Residue swaps in an antibody Fv modelled against a UPF0235 protein

The starting design was an antibody Fv that sat with both chains against the UPF0235 protein GCM10016234_27270 from Phyllobacteriaceae. The heavy chain lay across strands and loops, while the light chain met the target's N-terminal segment and a helix. All structures and outcomes described here were computed by structure prediction, and binding was never measured.

Target sequence: MDTDWLQGGRNGVLVHAQVSPGGSRNMIEAPIARDDNHMRLRIKVRAVAADNAANEAVCGLMAKWVGLPKSSVSIARGHTSRQKVIAIEGEAGALSDRLVSLAAALAAKPFVMR

Starting design: VH: QVQLQESGAEVMKPGASVKISCKATGYTSDNDPMEWMKQRPGGGLEYIGEIYPGDGEAYYNEKFKGKATFTADTSSNTAYMQLSSLTSEDSAVYYCARRHGFIRYWGQGTTLTVSS VL: DIELTQSPATLSVTPGDSVSLSCRASQSISLFLHWYQQKSHEPPRLLIKYASTRESGIPSRFSGSGSGTDFTLSINSVETEDFGMYFCGQYYSWPVTFGGGTKLEIK

Co-folded model of the target and the binder:
């Protein structure tokens, strides 16, 4: 399993994401490599391509997926880009292990937020 | 094709400062940092820190705070590391590298020799 | 900081031998262990990422295994071009750290 989308950060972990706004559901799908050969977690959100609304939806979805308060999740880079770096605060080892496990489950089905 | 070209070898006296450059060519992600490493002769690699060229945010391994300073010039796709107050302990090969999850692309290395 | 301890420090072998290099982490780093090769006067080259995934263009005689704290790089039938230094590195927890290296040399 290729985990290029996940790395340690100074106060937790960083997640490389490809975000598609304007979808029918808020969901997380298995990581994919695009034309640049860089792996990114796929995130779709209902919010249109307005910067603040999409970023709020991304952070809420990620927080729900990992099981942490929304305040623990922020956009570290790419605030106006579809390619974002998402910071998740916490103990980096435990977070990394949990995210690898959660991402493995995405191969069977995406995580969808009601 | 991604390439990282570092500036040439330097010979410096103790107490001086030196600035090593790393020019990136080819397509790279806007959100990926430039990493810096030190390797003494016969030794392993030490991580100095990283800079995000887009906004100039830099992060240093505690062991190198006060020794290394990172800057970047986005118009020339060039990152810089300045080493100050040089001693013989700073004699090493210095590498820049690009990271996305892990380090895939390395510069050719810059040899720094500090001698009286 | 996460310490990576490589053993042995030196392996002396004849071309055609098969070898294993060890890297041990001071705490679990899951699968986030990467292997690099470094030949004289050259920068490191990525061989194996995430413990066991071979980088594109790396010969199949190189393989990696392990998870948690114990990791192994294996070279099946060493070739003359394989002599050099081998490092493990982790990007699981900041700061990035590397092992001290294993020198693979001709007997």
């Amino acid at each position: 399993m290729d985990t290029d989308w996940l790395q340690g950060g100074r106060n937790g972990v960083l997640v490389h994401a490809q975000v598609s706004p304007g979808g029918s559901r808020n969901m997380i799908e298995a990581p994919i490599a695009r034309d640049d050969n860089h792996m990114r977690l796929r995130i779709k959100v209902r919010a249109v391509a307005a910067d603040n609304a999409a970023n709020e939806a991304v952070c809420g979805l990620m927080a729900k997926w990992v099981g942490l308060p929304k305040s623990s999740v922020s956009i570290a880079r790419g605030h106006t880009s579809r390619q974002k770096v998402i910071a998740i605060e916490g103990e980096a080892g435990a977070l990394s292990d949990r995210l690898v496990s959660l991402a493995a489950a995405l191969a069977a089905k995406p995580f969808v937020m009601r | 094709q991604v390439q990282l070209q570092e500036s040439g070898a330097e010979v410096m006296k103790p107490g001086a400062s030196v600035k090593i450059s790393c020019k990136a060519t080819g397509y790279t992600s806007d959100n990926d940092p430039m990493e810096w490493m030190k390797q003494r002769p016969g030794g392993g690699l030490e991580y100095i820190g990283e800079i995000y060229p887009g906004d100039g945010e830099a992060y240093y391994n505690e062991k190198f705070k006060g020794k290394a300073t990172f800057t970047a010039d986005t118009s020339s796709n060039t990152a810089y590391m300045q080493l100050s107050s040089l001693t013989s302990e700073d004699s090493a090969v210095y590498y820049c590298a690009r990271r996305h999850g892990f380090i895939r692309y390395w510069g050719q290395g810059t040899t720094l020799t500090v001698s009286s | 900081d996460i310490e990576l301890t490589q053993s042995p420090a030196t392996l002396s072998v004849t071309p055609g031998d098969s070898v294993s290099l060890s890297c041990r982490a001071s705490q679990s780093i899951s699968l986030f262990l990467h292997w690099y090769q470094q030949k004289s006067h050259e920068p490191p080259r990525l061989l194996i990422k995430y413990a066991s995934t071979r980088e594109s263009g790396i010969p199949s005689r190189f393989s990696g295994s392990g998870s948690g704290t114990d990791f192994t790089l294996s070279i099946n039938s060493v070739e003359t071009e394989d002599f050099g230094m081998y490092f493990c590195g982790q990007y699981y927890s900041w700061p990035v750290t590397f092992g001290g290296g294993t020198k693979l040399e001709i007997k």

The prefixes H: and L: mark the binder's heavy and light chains, each numbered sequentially. In the starting model, target Arg10 formed a salt bridge with H:Glu50 and lay against H:Tyr59 and L:Trp94. Target Arg77 paired with H:Asp55 and H:Glu57 and rested against H:Tyr52 and H:Asn31. The charges were reversed near the target's N-terminus, where L:Lys49 paired with target Asp2 and Asp4, and H:Arg104 also reached Asp4. Each candidate was made from, and compared with, the best design so far, called the reference.

With L:p.Ser30Asp + L:p.Tyr92Trp, predicted affinity fell sharply. L:Ser30 in CDR-L1 had grazed target Asp97, while L:Tyr92 in CDR-L3 had lain against target Gly93 and hydrogen-bonded to its backbone. The candidate could not be placed reliably on the target. A carboxylate beside Asp97 may have been repelled, and tryptophan lacks the tyrosine hydroxyl, but the two effects could not be separated.

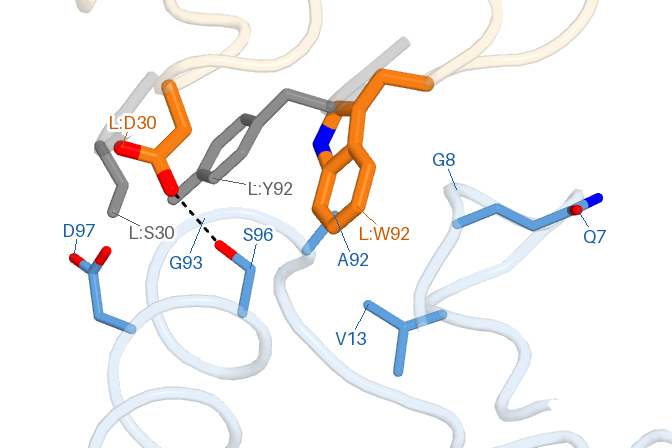
The swaps L:p.Ser30Asp + L:p.Tyr92Trp, with old side chains in gray, new ones in orange, and target residues including Gly93, Ser96 and Asp97 in blue. Throughout, dashed lines are the polar contacts of just the one model drawn; the text follows the consensus of the predictions, so the two can differ.

The pair H:p.Arg104Gln + L:p.Ser93Gly was predicted to be very harmful. H:Arg104 in CDR-H3 had formed a salt bridge with target Asp4, whereas L:Ser93 had no lasting contact. No dependable model of the new complex emerged. Neutral glutamine cannot keep an ion pair, and glycine could have loosened CDR-L3, so either swap may have contributed.

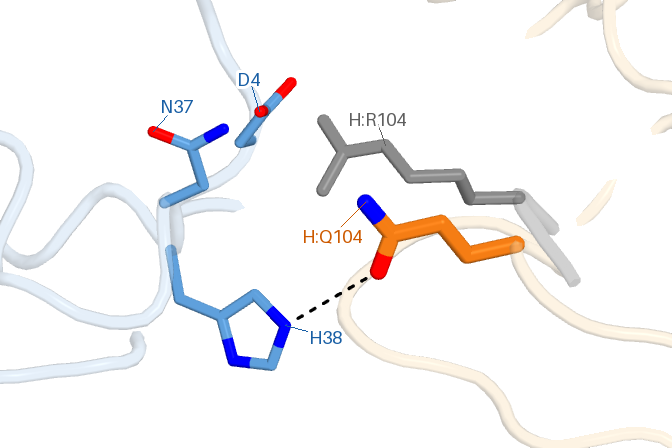
H:p.Arg104Gln beside target Asp4, Asn37 and His38.

L:p.Ser93Asn left computed binding about the same, and the starting design remained the reference. Where serine had made no stable contact, the longer asparagine just reached Ala92 in the target's helix, apparently too lightly to matter.

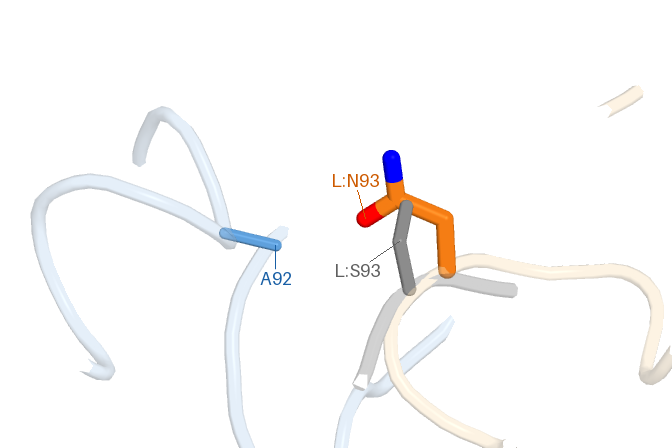
L:p.Ser93Asn with target Ala92.

For H:p.Tyr52Arg, computed binding went down steeply. The CDR-H2 tyrosine had rested against target Arg77, and the candidate had no trustworthy placement. An aromatic ring is a good partner for a guanidinium group, so losing it was a likely cause, perhaps aggravated by bringing two positive charges together.

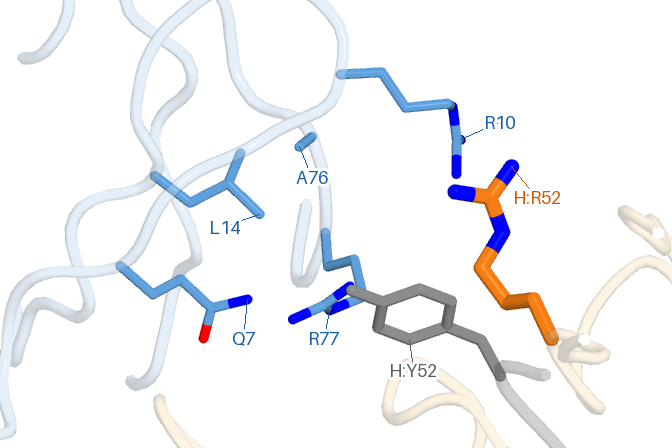
H:p.Tyr52Arg among target residues including Arg10, Leu14 and Arg77.

With H:p.Pro53Leu + L:p.Tyr91Ser, predicted affinity rose, and this candidate became the reference. Neither proline nor leucine at H:53 in CDR-H2 held a contact with the target. In CDR-L3, L:Ser91 kept the backbone-to-backbone hydrogen bond that tyrosine had made with target Gly8. The contacts therefore did not explain the gain, and neither swap could be credited alone.

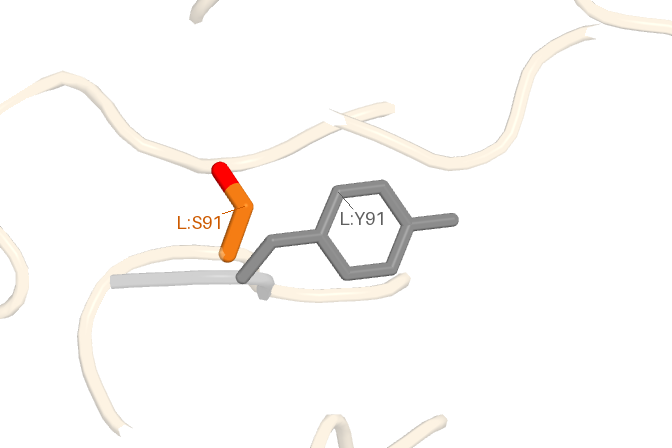
L:p.Tyr91Ser, with no target residue near enough to be drawn.

H:p.Leu53Pro + L:p.Ser91Asp lowered predicted affinity greatly. The restored proline still made no steady contact, but L:Asp91 lost the hydrogen bond to target Gly8 and only brushed it. Elsewhere, H:His100 came away from target Asp4, L:Lys49 settled against that residue, and H:Tyr27 gained contact with target Asp36, including a hydrogen bond. Aspartate may have disturbed the backbone pairing, although removing the leucine could also have mattered.

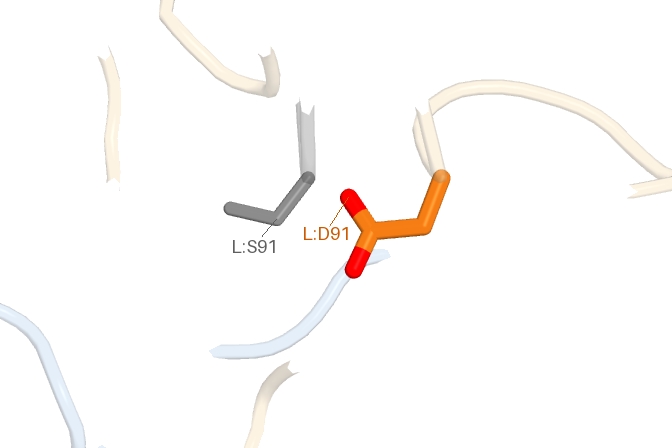
L:p.Ser91Asp, with no target residue within drawing range.

The swap L:p.Ile29Val was predicted to be harmless but brought no gain, and it was not kept. Neither side chain engaged the target from this CDR-L1 position, which fitted the tolerance of a slightly smaller hydrophobic residue.

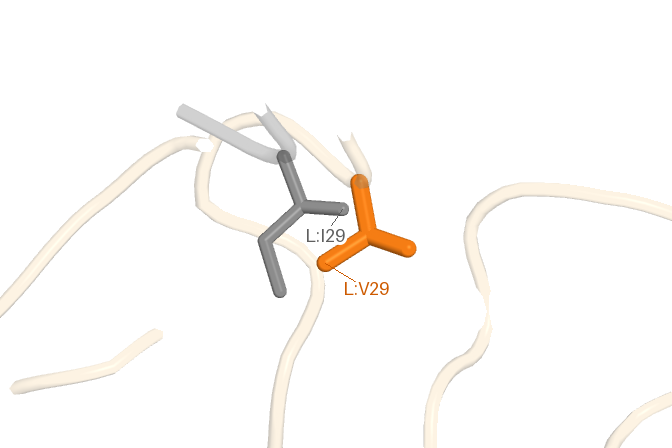
L:p.Ile29Val, with no target residue close enough to appear.

Computed binding went up with H:p.Phe102Thr, which joined H:Leu53 and L:Ser91 in the new reference. This CDR-H3 phenylalanine had leaned on target Asp4 in the starting design but by now only skimmed it, as did the threonine. A small polar side chain may suit the neighbourhood of a carboxylate better than a large hydrophobic ring, though no new contact accounted for the improvement.

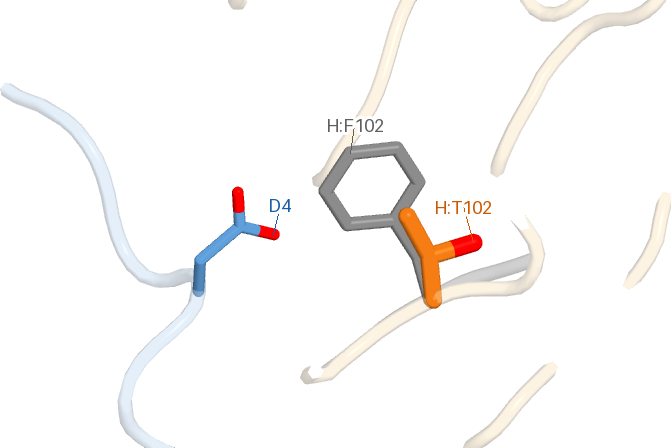
H:p.Phe102Thr next to target Asp4.

H:p.Tyr59Pro + H:p.Arg104Gln produced a large fall in predicted affinity. Proline in CDR-H2 still touched target Arg10, but the salt bridge between that arginine and H:Glu50 disappeared. At H:104, a hydrogen bond to target His38 replaced both the salt bridge with target Asp4 and a hydrogen bond to the backbone of target Asn37. Weaker charge pairing at both sites was a plausible cause, with each swap's share unknown.

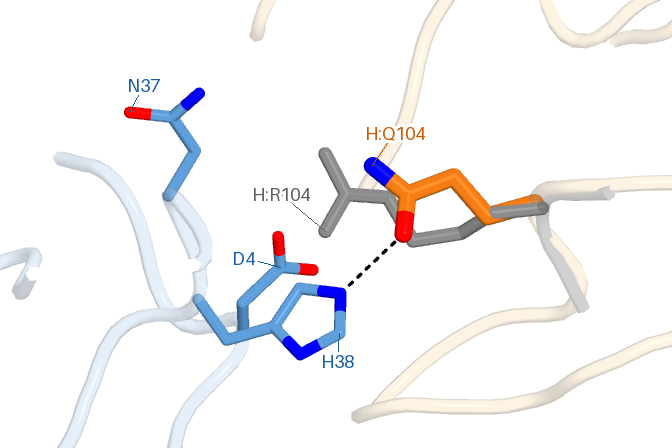
H:p.Arg104Gln shown with target Asp4, Asn37 and His38.

The candidate carrying H:p.Tyr52Asn + H:p.Tyr105Lys dropped far below the reference in computed binding. H:Tyr52 had lain against target Arg77, and H:Tyr105 in CDR-H3 had made only glancing contact with target His38. The new complex was too uncertain for its contacts to be read. As with the earlier arginine swap, loss of the ring beside Arg77 was suspect, but the lysine could not be excluded.

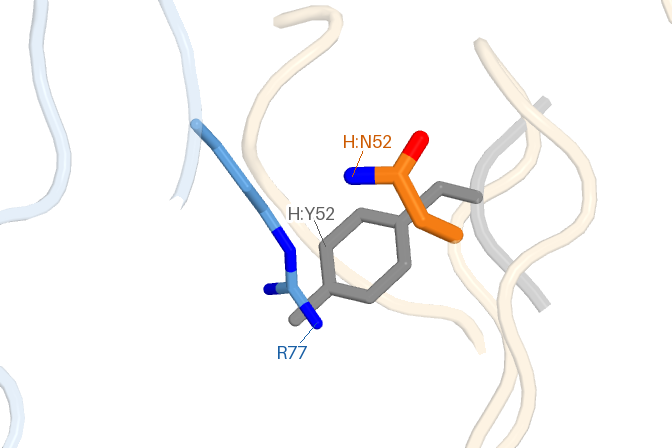
H:p.Tyr52Asn beside target Arg77.

H:p.Tyr59Arg was predicted to be harmful. A ring resting on target Arg10 gave way to a positive charge close to it. The salt bridge from H:Glu50 to Arg10 and the backbone bond from L:Ser91 to target Gly8 were lost, and L:Glu55 came near the similarly charged target Asp4. A new hydrogen bond from L:Ser30 to target Ser96 apparently did not compensate.

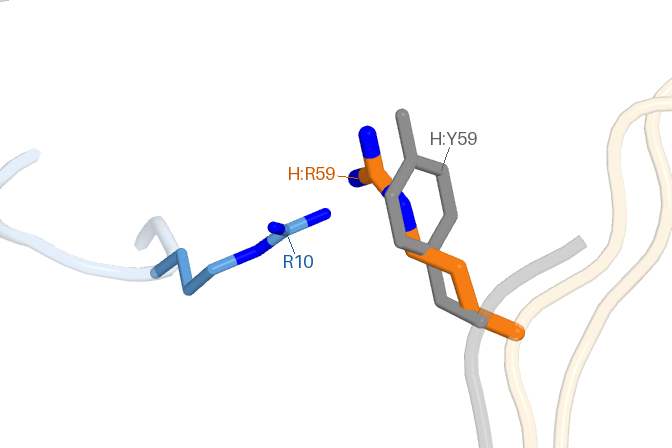
H:p.Tyr59Arg with target Arg10.

Predicted affinity held steady with H:p.Thr28Arg, and the reference was retained. The CDR-H1 threonine had scarcely reached target Asp36, and arginine found no stable partner despite that nearby acid. H:Asn31 gained contact with target Val85 and H:Tyr105 hydrogen-bonded to target His38, without evident net benefit.

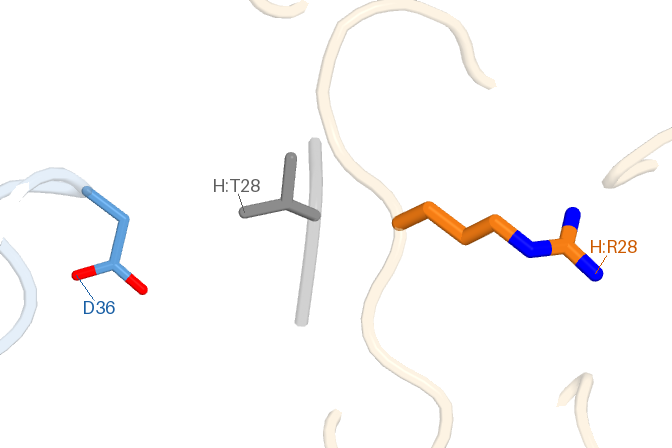
H:p.Thr28Arg near target Asp36.

With H:p.Tyr59Lys, computed binding went down. Like arginine, lysine replaced the aromatic contact with a positive charge near target Arg10, and H:Glu50 again lost its salt bridge. The backbone bond to target Gly8 survived this time, suggesting that disturbing the surroundings of Arg10 was costly in itself.

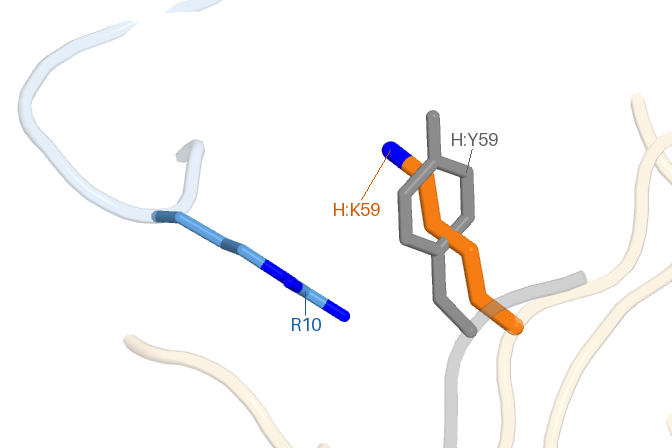
H:p.Tyr59Lys beside target Arg10.

Predicted affinity fell for H:p.Tyr59Leu + L:p.Phe32Met. In CDR-L1, methionine kept the contact with target Leu6 but exchanged target Ser96 for Gln7. H:Leu59 still lay against target Arg10, yet the H:Glu50 salt bridge was lost. The decline could not be assigned to one swap. However, that bridge had now vanished with proline, arginine, lysine and leucine at H:59, so repulsion alone was an insufficient explanation. The tyrosine may have held Arg10 in position for the glutamate.

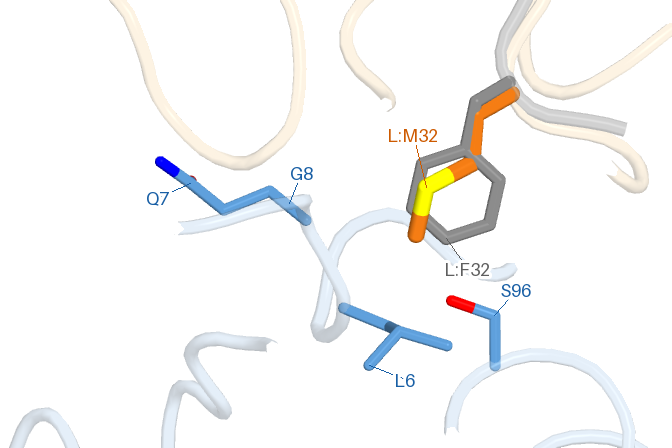
L:p.Phe32Met among target Leu6, Gln7, Gly8 and Ser96.

L:p.Ser91Lys was predicted to be strongly harmful. The backbone hydrogen bond to target Gly8 was lost, and the lysine's charge lay near target Arg10. L:Glu55 also approached target Asp4, while H:Asn31 gained contact with target Val85 and H:Tyr105 with target His38. Both aspartate and lysine at L:91 had lost the bond that tyrosine and serine kept, suggesting that charge of either sign fitted poorly there.

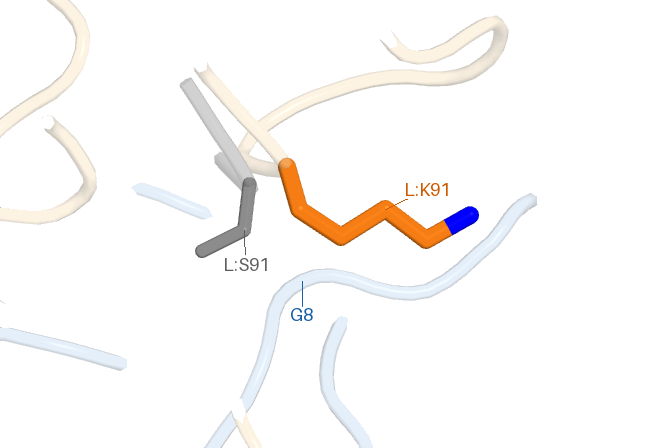
L:p.Ser91Lys with target Gly8.

The best design overall carried H:p.Pro53Leu + H:p.Phe102Thr + L:p.Tyr91Ser. Its computed binding was far above that of the starting design, and its interface was predicted with moderate confidence.

Final design: VH: QVQLQESGAEVMKPGASVKISCKATGYTSDNDPMEWMKQRPGGGLEYIGEIYLGDGEAYYNEKFKGKATFTADTSSNTAYMQLSSLTSEDSAVYYCARRHGTIRYWGQGTTLTVSS VL: DIELTQSPATLSVTPGDSVSLSCRASQSISLFLHWYQQKSHEPPRLLIKYASTRESGIPSRFSGSGSGTDFTLSINSVETEDFGMYFCGQSYSWPVTFGGGTKLEIK

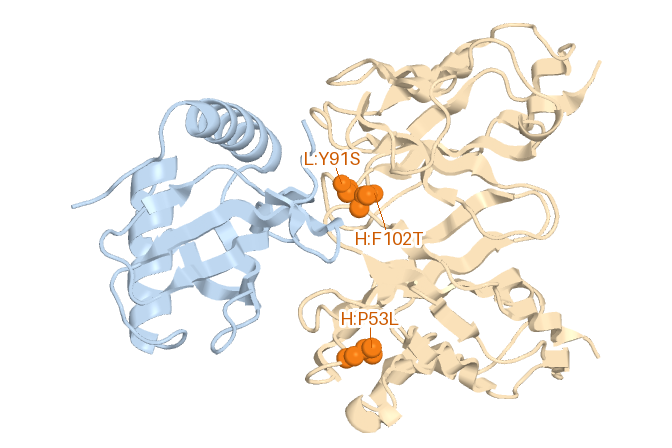
The whole final complex, with the target in pale blue, the binder in pale orange, and side chains that differ from the start as orange spheres.

Taken together, the predictions favored a binder that met target Arg10 and Arg77 with both acidic and aromatic side chains: H:Glu50, H:Tyr59 and L:Trp94 for the former, and H:Asp55, H:Glu57 and H:Tyr52 for the latter. Of these, only the tyrosines were varied, and every candidate replacing one lost predicted affinity. The target's acidic N-terminus was matched by the basic L:Lys49 and H:Arg104. H:His100 lay against target Asp4, His16, His38 and Arg40, while the rings of L:Phe32 and L:Tyr92 met the helix, although no single swap tested these roles.

The predictions also favored small, uncharged polar residues in the CDR3 loops: threonine at H:102, and serine at L:91, which arrived together with leucine at H:53 and preserved the backbone bond to target Gly8. The single swaps at H:28, L:29 and L:93 made little difference. The changes to avoid, as modelled, were positive charge beside the target's arginines, removal of the tyrosines flanking them and a charged residue at L:91. Evidence from paired swaps alone also argued against neutralizing H:Arg104 or placing an acid beside target Asp97.